# Designing a minibinder against a Methanofollis N-acetyltransferase

The target was an N-acetyltransferase from Methanofollis, or possibly one domain of it.

Target sequence: MPSSLLTERLELVPATPGHLDLDLTDHGALAALLEADVPADWPPEMIREARSPFLSMLRADPLSEGWNLWYLVCTGGDRRMLVGGCGFVGRPSVEGRVEIGYSLLPGCRGRGYASEAAAALIRWAFDDPEVTCVFARTYADLTQSIRLLRRLGFTPAGEEEGGVRVRYDLTRAQWERKIRWGWKKEEFIPAFP

Starting binder sequence: MARLSLFGSLKERYSARRGAMVFEVTYPDRGRPEYMAYYPDRESEFFATLEDAKRAVEEYAAR

Computed backbone of the complex, before any changes:
Amino acid sequence: MPSSLLTERLELVPATPGHLDLDLTDHGALAALLEADVPADWPPEMIREARSPFLSMLRADPLSEGWNLWYLVCTGGDRRMLVGGCGFVGRPSVEGRVEIGYSLLPGCRGRGYASEAAAALIRWAFDDPEVTCVFARTYADLTQSIRLLRRLGFTPAGEEEGGVRVRYDLTRAQWERKIRWGWKKEEFIPAFP
Amino acid sequence: MARLSLFGSLKERYSARRGAMVFEVTYPDRGRPEYMAYYPDRESEFFATLEDAKRAVEEYAAR
Repeated sequence: MPSSLLTERLELVPATPGHLDLDLTDHGALAALLEADVPADWPPEMIREARSPFLSMLRADPLSEGWNLWYLVCTGGDRRMLVGGCGFVGRPSVEGRVEIGYSLLPGCRGRGYASEAAAALIRWAFDDPEVTCVFARTYADLTQSIRLLRRLGFTPAGEEEGGVRVRYDLTRAQWERKIRWGWKKEEFIPAFP
Repeated sequence: MARLSLFGSLKERYSARRGAMVFEVTYPDRGRPEYMAYYPDRESEFFATLEDAKRAVEEYAAR
């Protein structure tokens, strides 16, 4: 089981089957397990239906541990609070490619949390030497998502499914170039060394 | 509104051997659902129909 990750304002907590069971059944117990407030409007719509699939993936494939949902806990205030989720669609392919995603609660958007979380998870993914590419799929008209991906160093990869979906890639080479010129490894400190 | 397609509405529709699954993928303000063929060690694929996605995961499971 991977350790949680710490950023400037967030703790990223990898979901276990226990977390996902409680997320589906008992938000009070989930709050106790996360040691964080779970807001009344949890989960965001984009996560609501994904929880059962992630639980199924974890149970069917133990190697997918850490390659699913990560809870985003804001640590910067008087109380720890769940603000969103980020993570992957399963473990890297045999070619080393893995898909990243995120969703924040409506009241938590526009504060840079998604970018901060994604940067930490991208670093975590590329610490695995088998990972060659982190990619994302979104819609061409979602300009804020595309702007975030481009700021993180992703470039268009040209995928169109049904004519409306686009793919963005961040290769290991691009990421190594980005950290050389844009941000450094020591800016992210794991919760457990 | 910033979002990535990974965290759309996912509903499990089918399971095959070797951990392969089909998820129905829906976004609240987008048209028809799509069907994601999920594989533990391959990139996911998207299909317009449940039957095509089921065929894909069964072909994976048979290798």

All structures and changes in binding described here were computed predictions, not laboratory measurements.

## The binder's N-terminal loop

The first candidate carried G8→E, at a binder loop glycine that only grazed target M46. Predicted binding improved, and this became the running best. E8 lay against target Y139, hydrogen-bonded to it and formed a salt bridge with target R165. The glutamate probably helped by reaching polar partners that glycine, with no side chain, left unused.

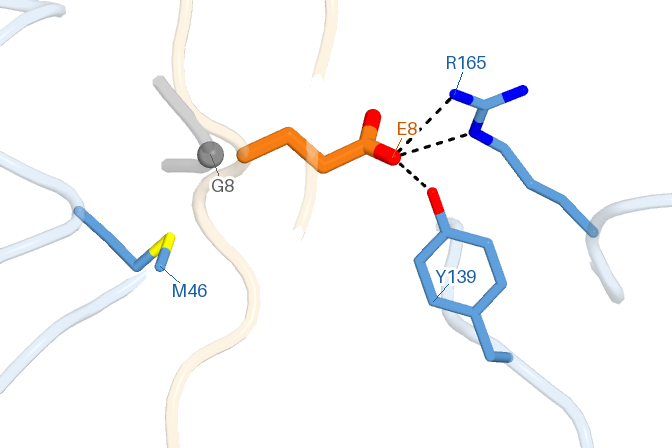
G8→E beside target M46, Y139 and R165, with the old residue in gray, the new one in orange and target residues in blue. Throughout, dashed lines are the polar contacts of just the one model drawn; a bond that most other predictions lack is treated as absent in the text.

In the same loop, L4→E replaced a leucine resting against target Y102 and Q144. Predicted affinity decreased sharply, so L4 stayed. E4 touched target Y102 and R109 and hydrogen-bonded to the backbone of G110, but no longer met Q144. A new hydrogen bond apparently could not repay the cost of putting a charge where a hydrophobic side chain had sat.

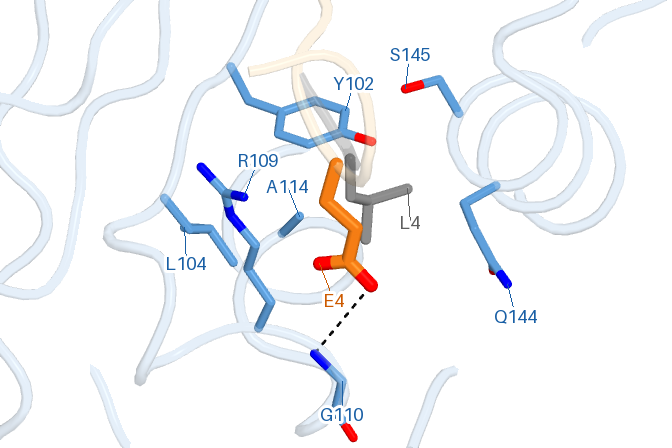
L4→E with target Y102, R109, G110 and Q144.

## Contacts at target V94, P53, Q144 and R137

D41→G removed the side chain of a binder loop residue that both leaned on target V94 and shared a backbone hydrogen bond with it. Predicted binding was essentially unchanged, and the substitution was not kept. G41 preserved the hydrogen bond, while binder P40 gained contact with target D61. The backbone seemed to matter more here than the side chain.

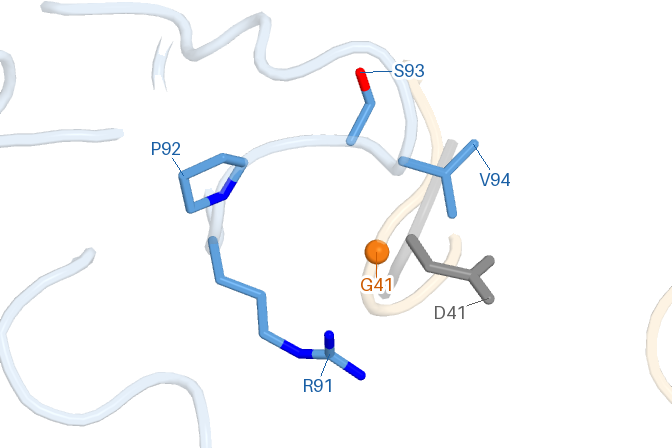
D41→G beside target R91, P92, S93 and V94.

On the binder's first strand, L10→V shortened a side chain that touched target P53. This candidate was expected to be a weaker binder and was set aside. V10 still met P53, but the neighboring loop shifted: binder L4 lost target Q144, and binder S5 lost target Y102 and S103. Valine may have been too short to fill the site without disturbing that loop.

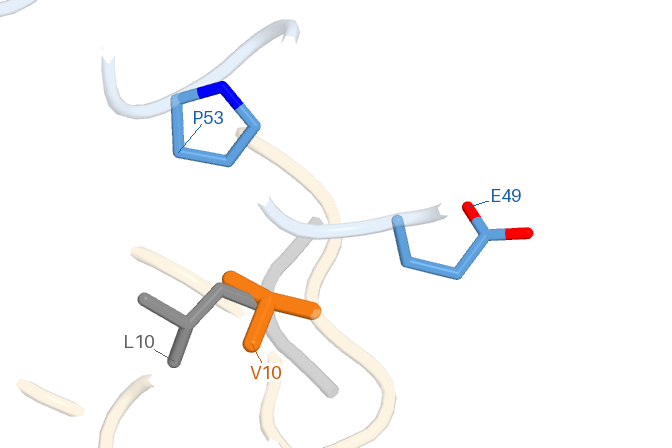
L10→V with target E49 and P53.

L4→K put a positive charge in place of the binder leucine lying against target Y102 and Q144. Predicted binding was greatly reduced, and leucine was retained. The binder could not be placed reliably on the target, leaving no new contacts to interpret. Since both charges fared badly, position 4 probably needed a nonpolar side chain.

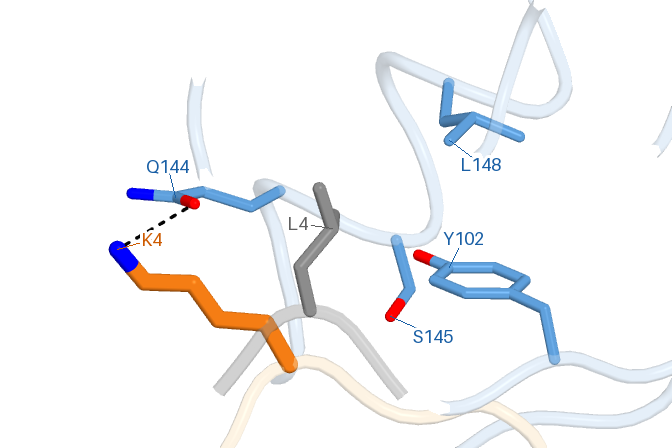
L4→K with target Y102, Q144, S145 and L148.

On the binder's fourth strand, F46→I replaced a ring that rested against target R137 and R165. Predicted affinity stayed about level, and the running best kept F46. I46 only brushed R165, but binder S44 gained a hydrogen bond to R137 and binder M36 reached target V89. Either these contacts compensated or the ring had contributed little.

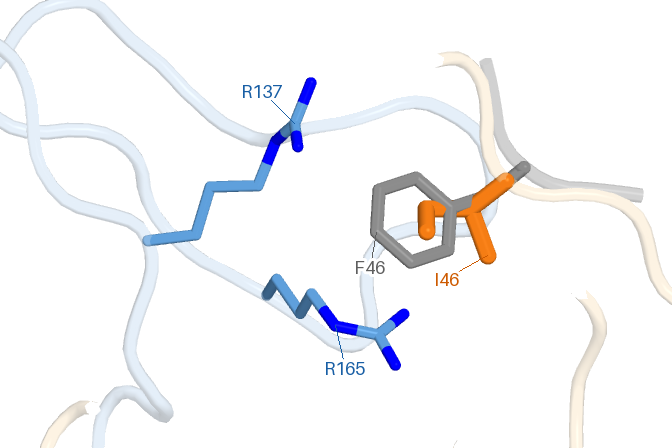
F46→I beside target R137 and R165.

## The pocket around target F54

F7→W enlarged a binder loop residue that nestled among target F54, C86, G87, G101 and Y102 and made a backbone-to-backbone hydrogen bond with Y102. Predicted affinity decreased, so F7 remained. W7 additionally reached target I47, A50, L69 and G85, but lost the hydrogen bond. The larger ring probably pushed the backbone out of position, a reminder that touching more of a target need not mean fitting it better.

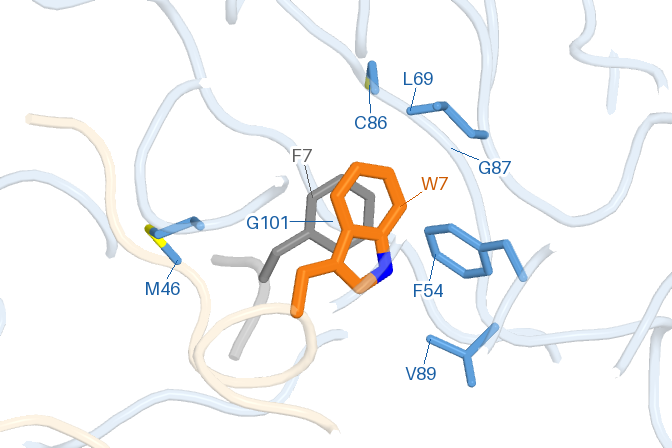
F7→W among target F54, L69, C86, G87 and G101.

The next candidate combined F7→L + E12→Q. Binder F7 occupied that same pocket, while E12, on the first strand, hydrogen-bonded to target S56. The pair reduced predicted binding and was dropped. Q12 kept the bond to S56, whereas L7 merely skimmed target M46 and F54 and lost the backbone bond to Y102. An underfilled pocket was the likelier cause, although neither substitution was tested alone.

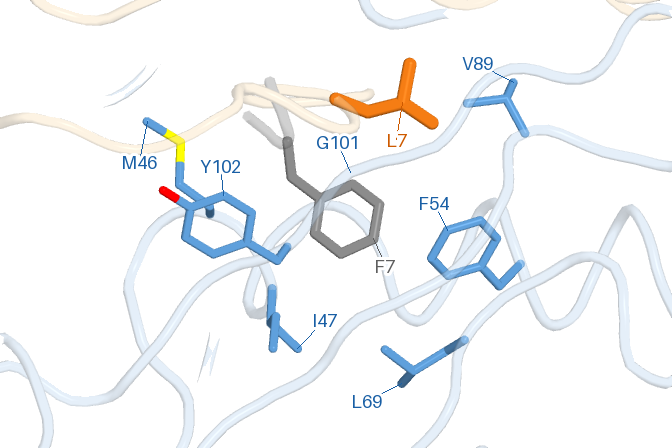
F7→L with target M46, F54, G101 and Y102.

## Salt bridges and polar contacts

R30→F + E43→D altered two binder loop residues. R30 had lain against target Y139 and paired with D141, while E43 had touched target R97 and F135 and formed salt bridges with R97 and R167. The result was expected to be a much weaker binder and was discarded. No dependable model of the complex emerged. Removing one charge and shortening the reach of another may have broken the salt bridges, but the two effects could not be separated.

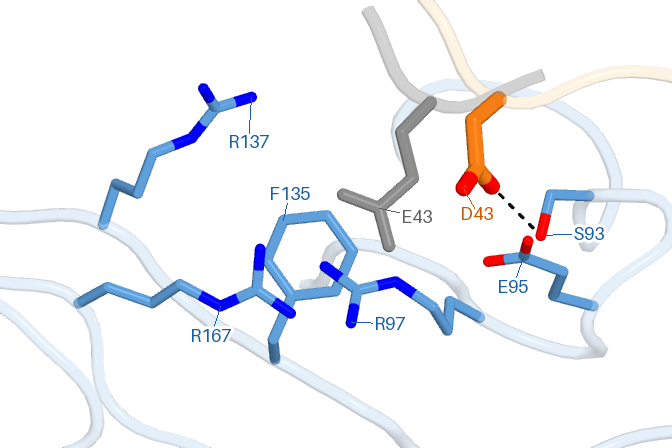
E43→D with target R97, F135, R137 and R167.

E8→D shortened the binder glutamate that engaged target Y139 and R165. Predicted binding was reduced, and E8 stayed. D8 lost both partners and made only faint contact with target E45 and M46, while binder L4 and S5 also lost contacts. Charge alone was apparently insufficient without glutamate's extra methylene group to deliver it.

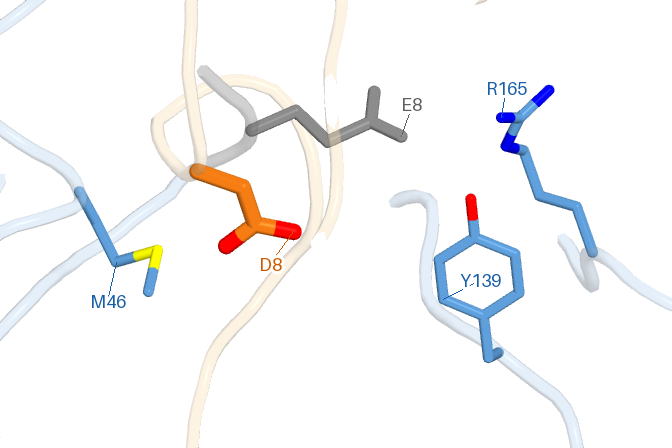
E8→D beside target M46, Y139 and R165.

Y27→R + R30→S changed a binder loop in which Y27 touched target M46, Y139 and L142, and R30 met target Y139 and D141. Predicted affinity decreased, and neither substitution was carried forward. R27 retained only Y139, and S30 found no lasting partner. The lost aromatic packing, the lost salt bridge to D141, or both could have been responsible.

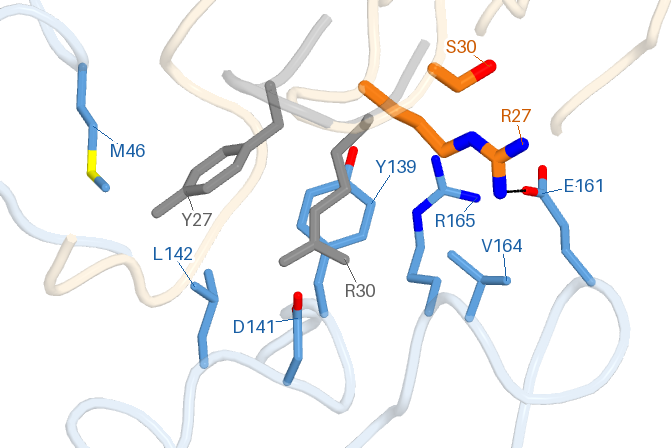
Y27→R + R30→S with target M46, Y139, D141 and L142.

E12→K reversed the charge of the binder residue hydrogen-bonded to target S56. A weaker binder was predicted, so the running best kept E12. K12 scarcely reached S56, and binder L4 and S5 lost their contacts with target Q144, Y102 and S103. Glutamate and glutamine had both made the bond to S56, suggesting that this serine suited a hydrogen-bond acceptor, which a lysine side chain lacks.

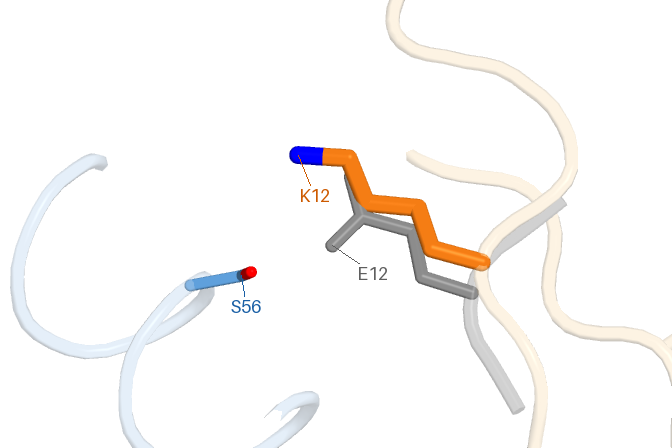
E12→K beside target S56.

## The target's P53 helix, V94 loop and Y102 strand

L10→M placed a longer, unbranched side chain where the binder's leucine touched target P53. Predicted affinity increased, and the candidate became the running best, carrying G8→E + L10→M. M10 spread across target A50, P53 and F54. Methionine's reach and flexibility probably let it follow this hydrophobic helix face, consistent with the poorer result for the shorter valine.

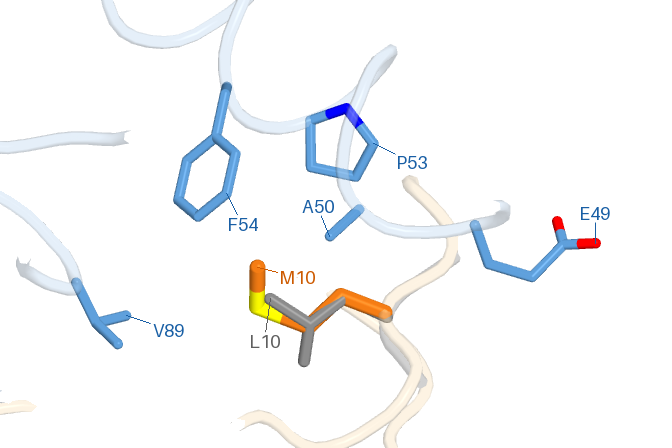
L10→M with target A50, P53 and F54.

D41→G was then tried on this new background, again removing the binder side chain that leaned on target V94. There was no appreciable change in predicted binding, and D41 was kept. The backbone bond to V94 survived, binder P40 met target D61, and binder S5 gained a hydrogen bond to target S103. The repeat supported the idea that the aspartate side chain was dispensable.

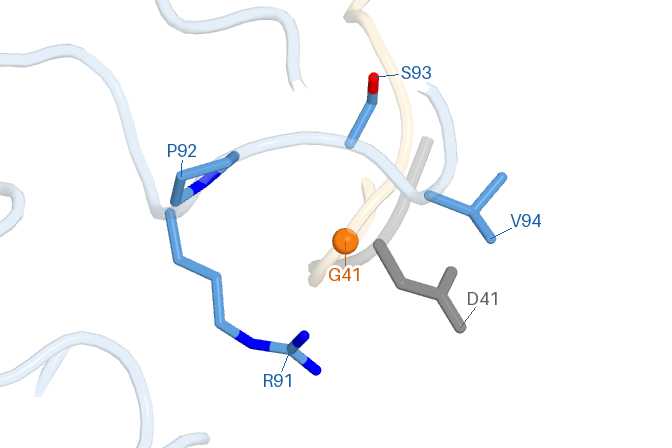
D41→G with target R91, P92, S93 and V94.

L6→W + F7→Y enlarged adjacent binder loop residues. Both had touched target G101 and Y102 and bonded to the Y102 backbone, with F7 also contacting target F54, C86, G87 and V89. Predicted binding was severely reduced, and the pair was rejected. The modelled placement was too uncertain to yield contacts. Extra bulk or a buried hydroxyl may have disrupted the backbone pairing, though neither substitution could be singled out.

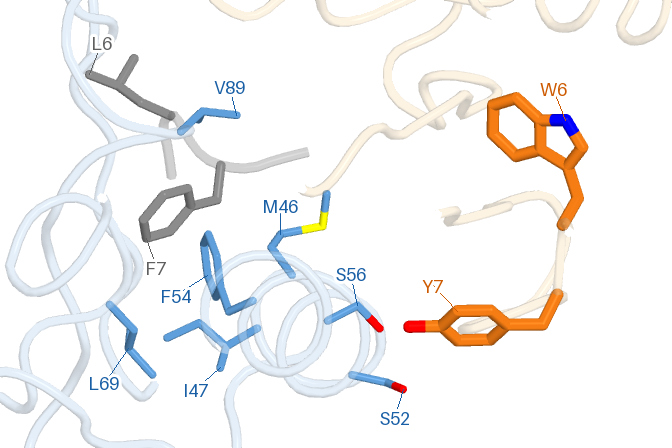
L6→W + F7→Y laid onto the earlier design's pose, with target M46, I47, F54, L69 and V89.

## Charged patches on the target

In R3→N + E45→R, the binder lost a loop arginine that formed a salt bridge with target E45. The binder's own E45, on its fourth strand, had made no consistent contact with the target. This candidate was expected to be a stronger binder and became the running best. N3 only grazed target M46 and R109, but R45 formed a salt bridge with target E161, and binder E34 and M36 gained contacts with target V164 and V89, respectively. The new charge pair was a plausible explanation, although the gain could be assigned only to both substitutions together.

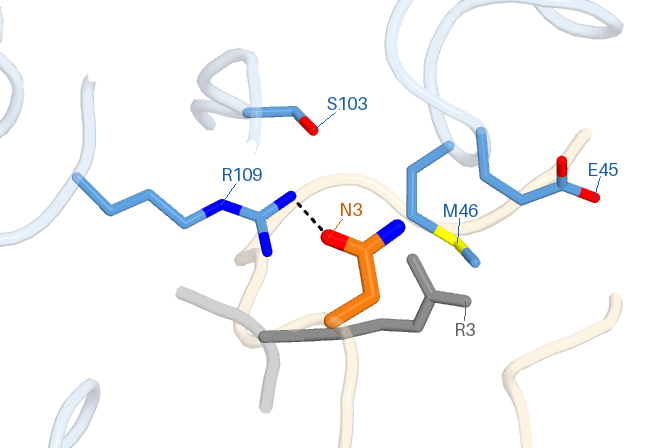
R3→N with target E45, M46, S103 and R109.

N3→R + E43→R restored the binder's arginine where N3 lightly touched target M46 and R109, and reversed the charge that paired with target R97 and R167 beside F135. Predicted affinity decreased steeply, and the running best stood. No trustworthy bound arrangement was found. Because earlier designs had accommodated R3, repulsion between binder R43 and the target's arginines was the more likely cause, though it was not tested alone.

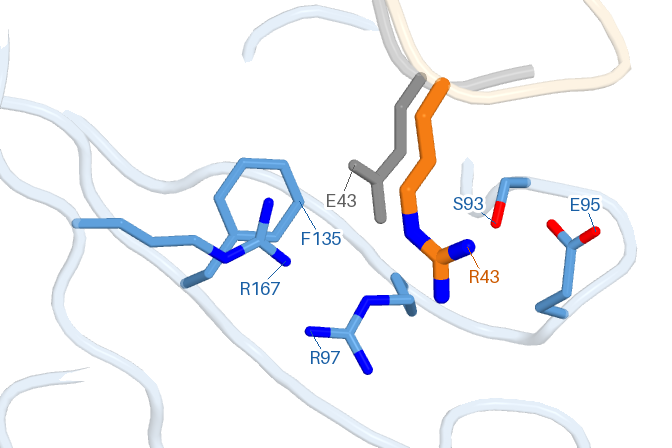
E43→R laid onto the earlier design's pose, with target R97, F135 and R167.

## The whole interface

The overall best design carried R3→N + G8→E + L10→M + E45→R. Its predicted binding was greatly improved over the start, and its interface was modelled with confidence.

Final binder sequence: MANLSLFESMKERYSARRGAMVFEVTYPDRGRPEYMAYYPDRESRFFATLEDAKRAVEEYAAR

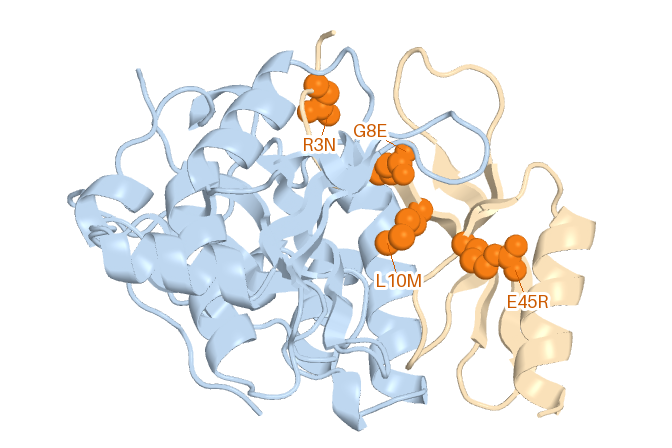
The final complex, with the target in pale blue, the binder in pale orange and side chains that differ from the start as orange spheres.

The predictions favored a closely fitted N-terminal loop on the binder, with a nonpolar leucine at position 4 and with L6 and F7 bonded to the backbone of target Y102. Phenylalanine appeared to suit the size of the pocket at target F54. The two gains traced to single substitutions both seemed to come from reach: glutamate at binder position 8 extended to target Y139 and R165, and methionine at position 10 covered target A50, P53 and F54.

Around this core, the predictions favored a hydrogen-bond acceptor at binder position 12 for target S56. On the less certain evidence of paired substitutions, they also favored an aromatic residue at binder position 27 and complementary charges: binder R30 opposite target D141, binder E43 opposite target R97 and R167, and binder R45, introduced with N3, opposite target E161. Binder positions 41 and 46 tolerated the replacements tried. The binder changes to avoid, according to these predictions, were a charge at position 4, added bulk in the L6–F7 segment, shorter side chains at 8 or 10, lysine at 12, and probably a smaller residue at 7 or a positive charge at 43.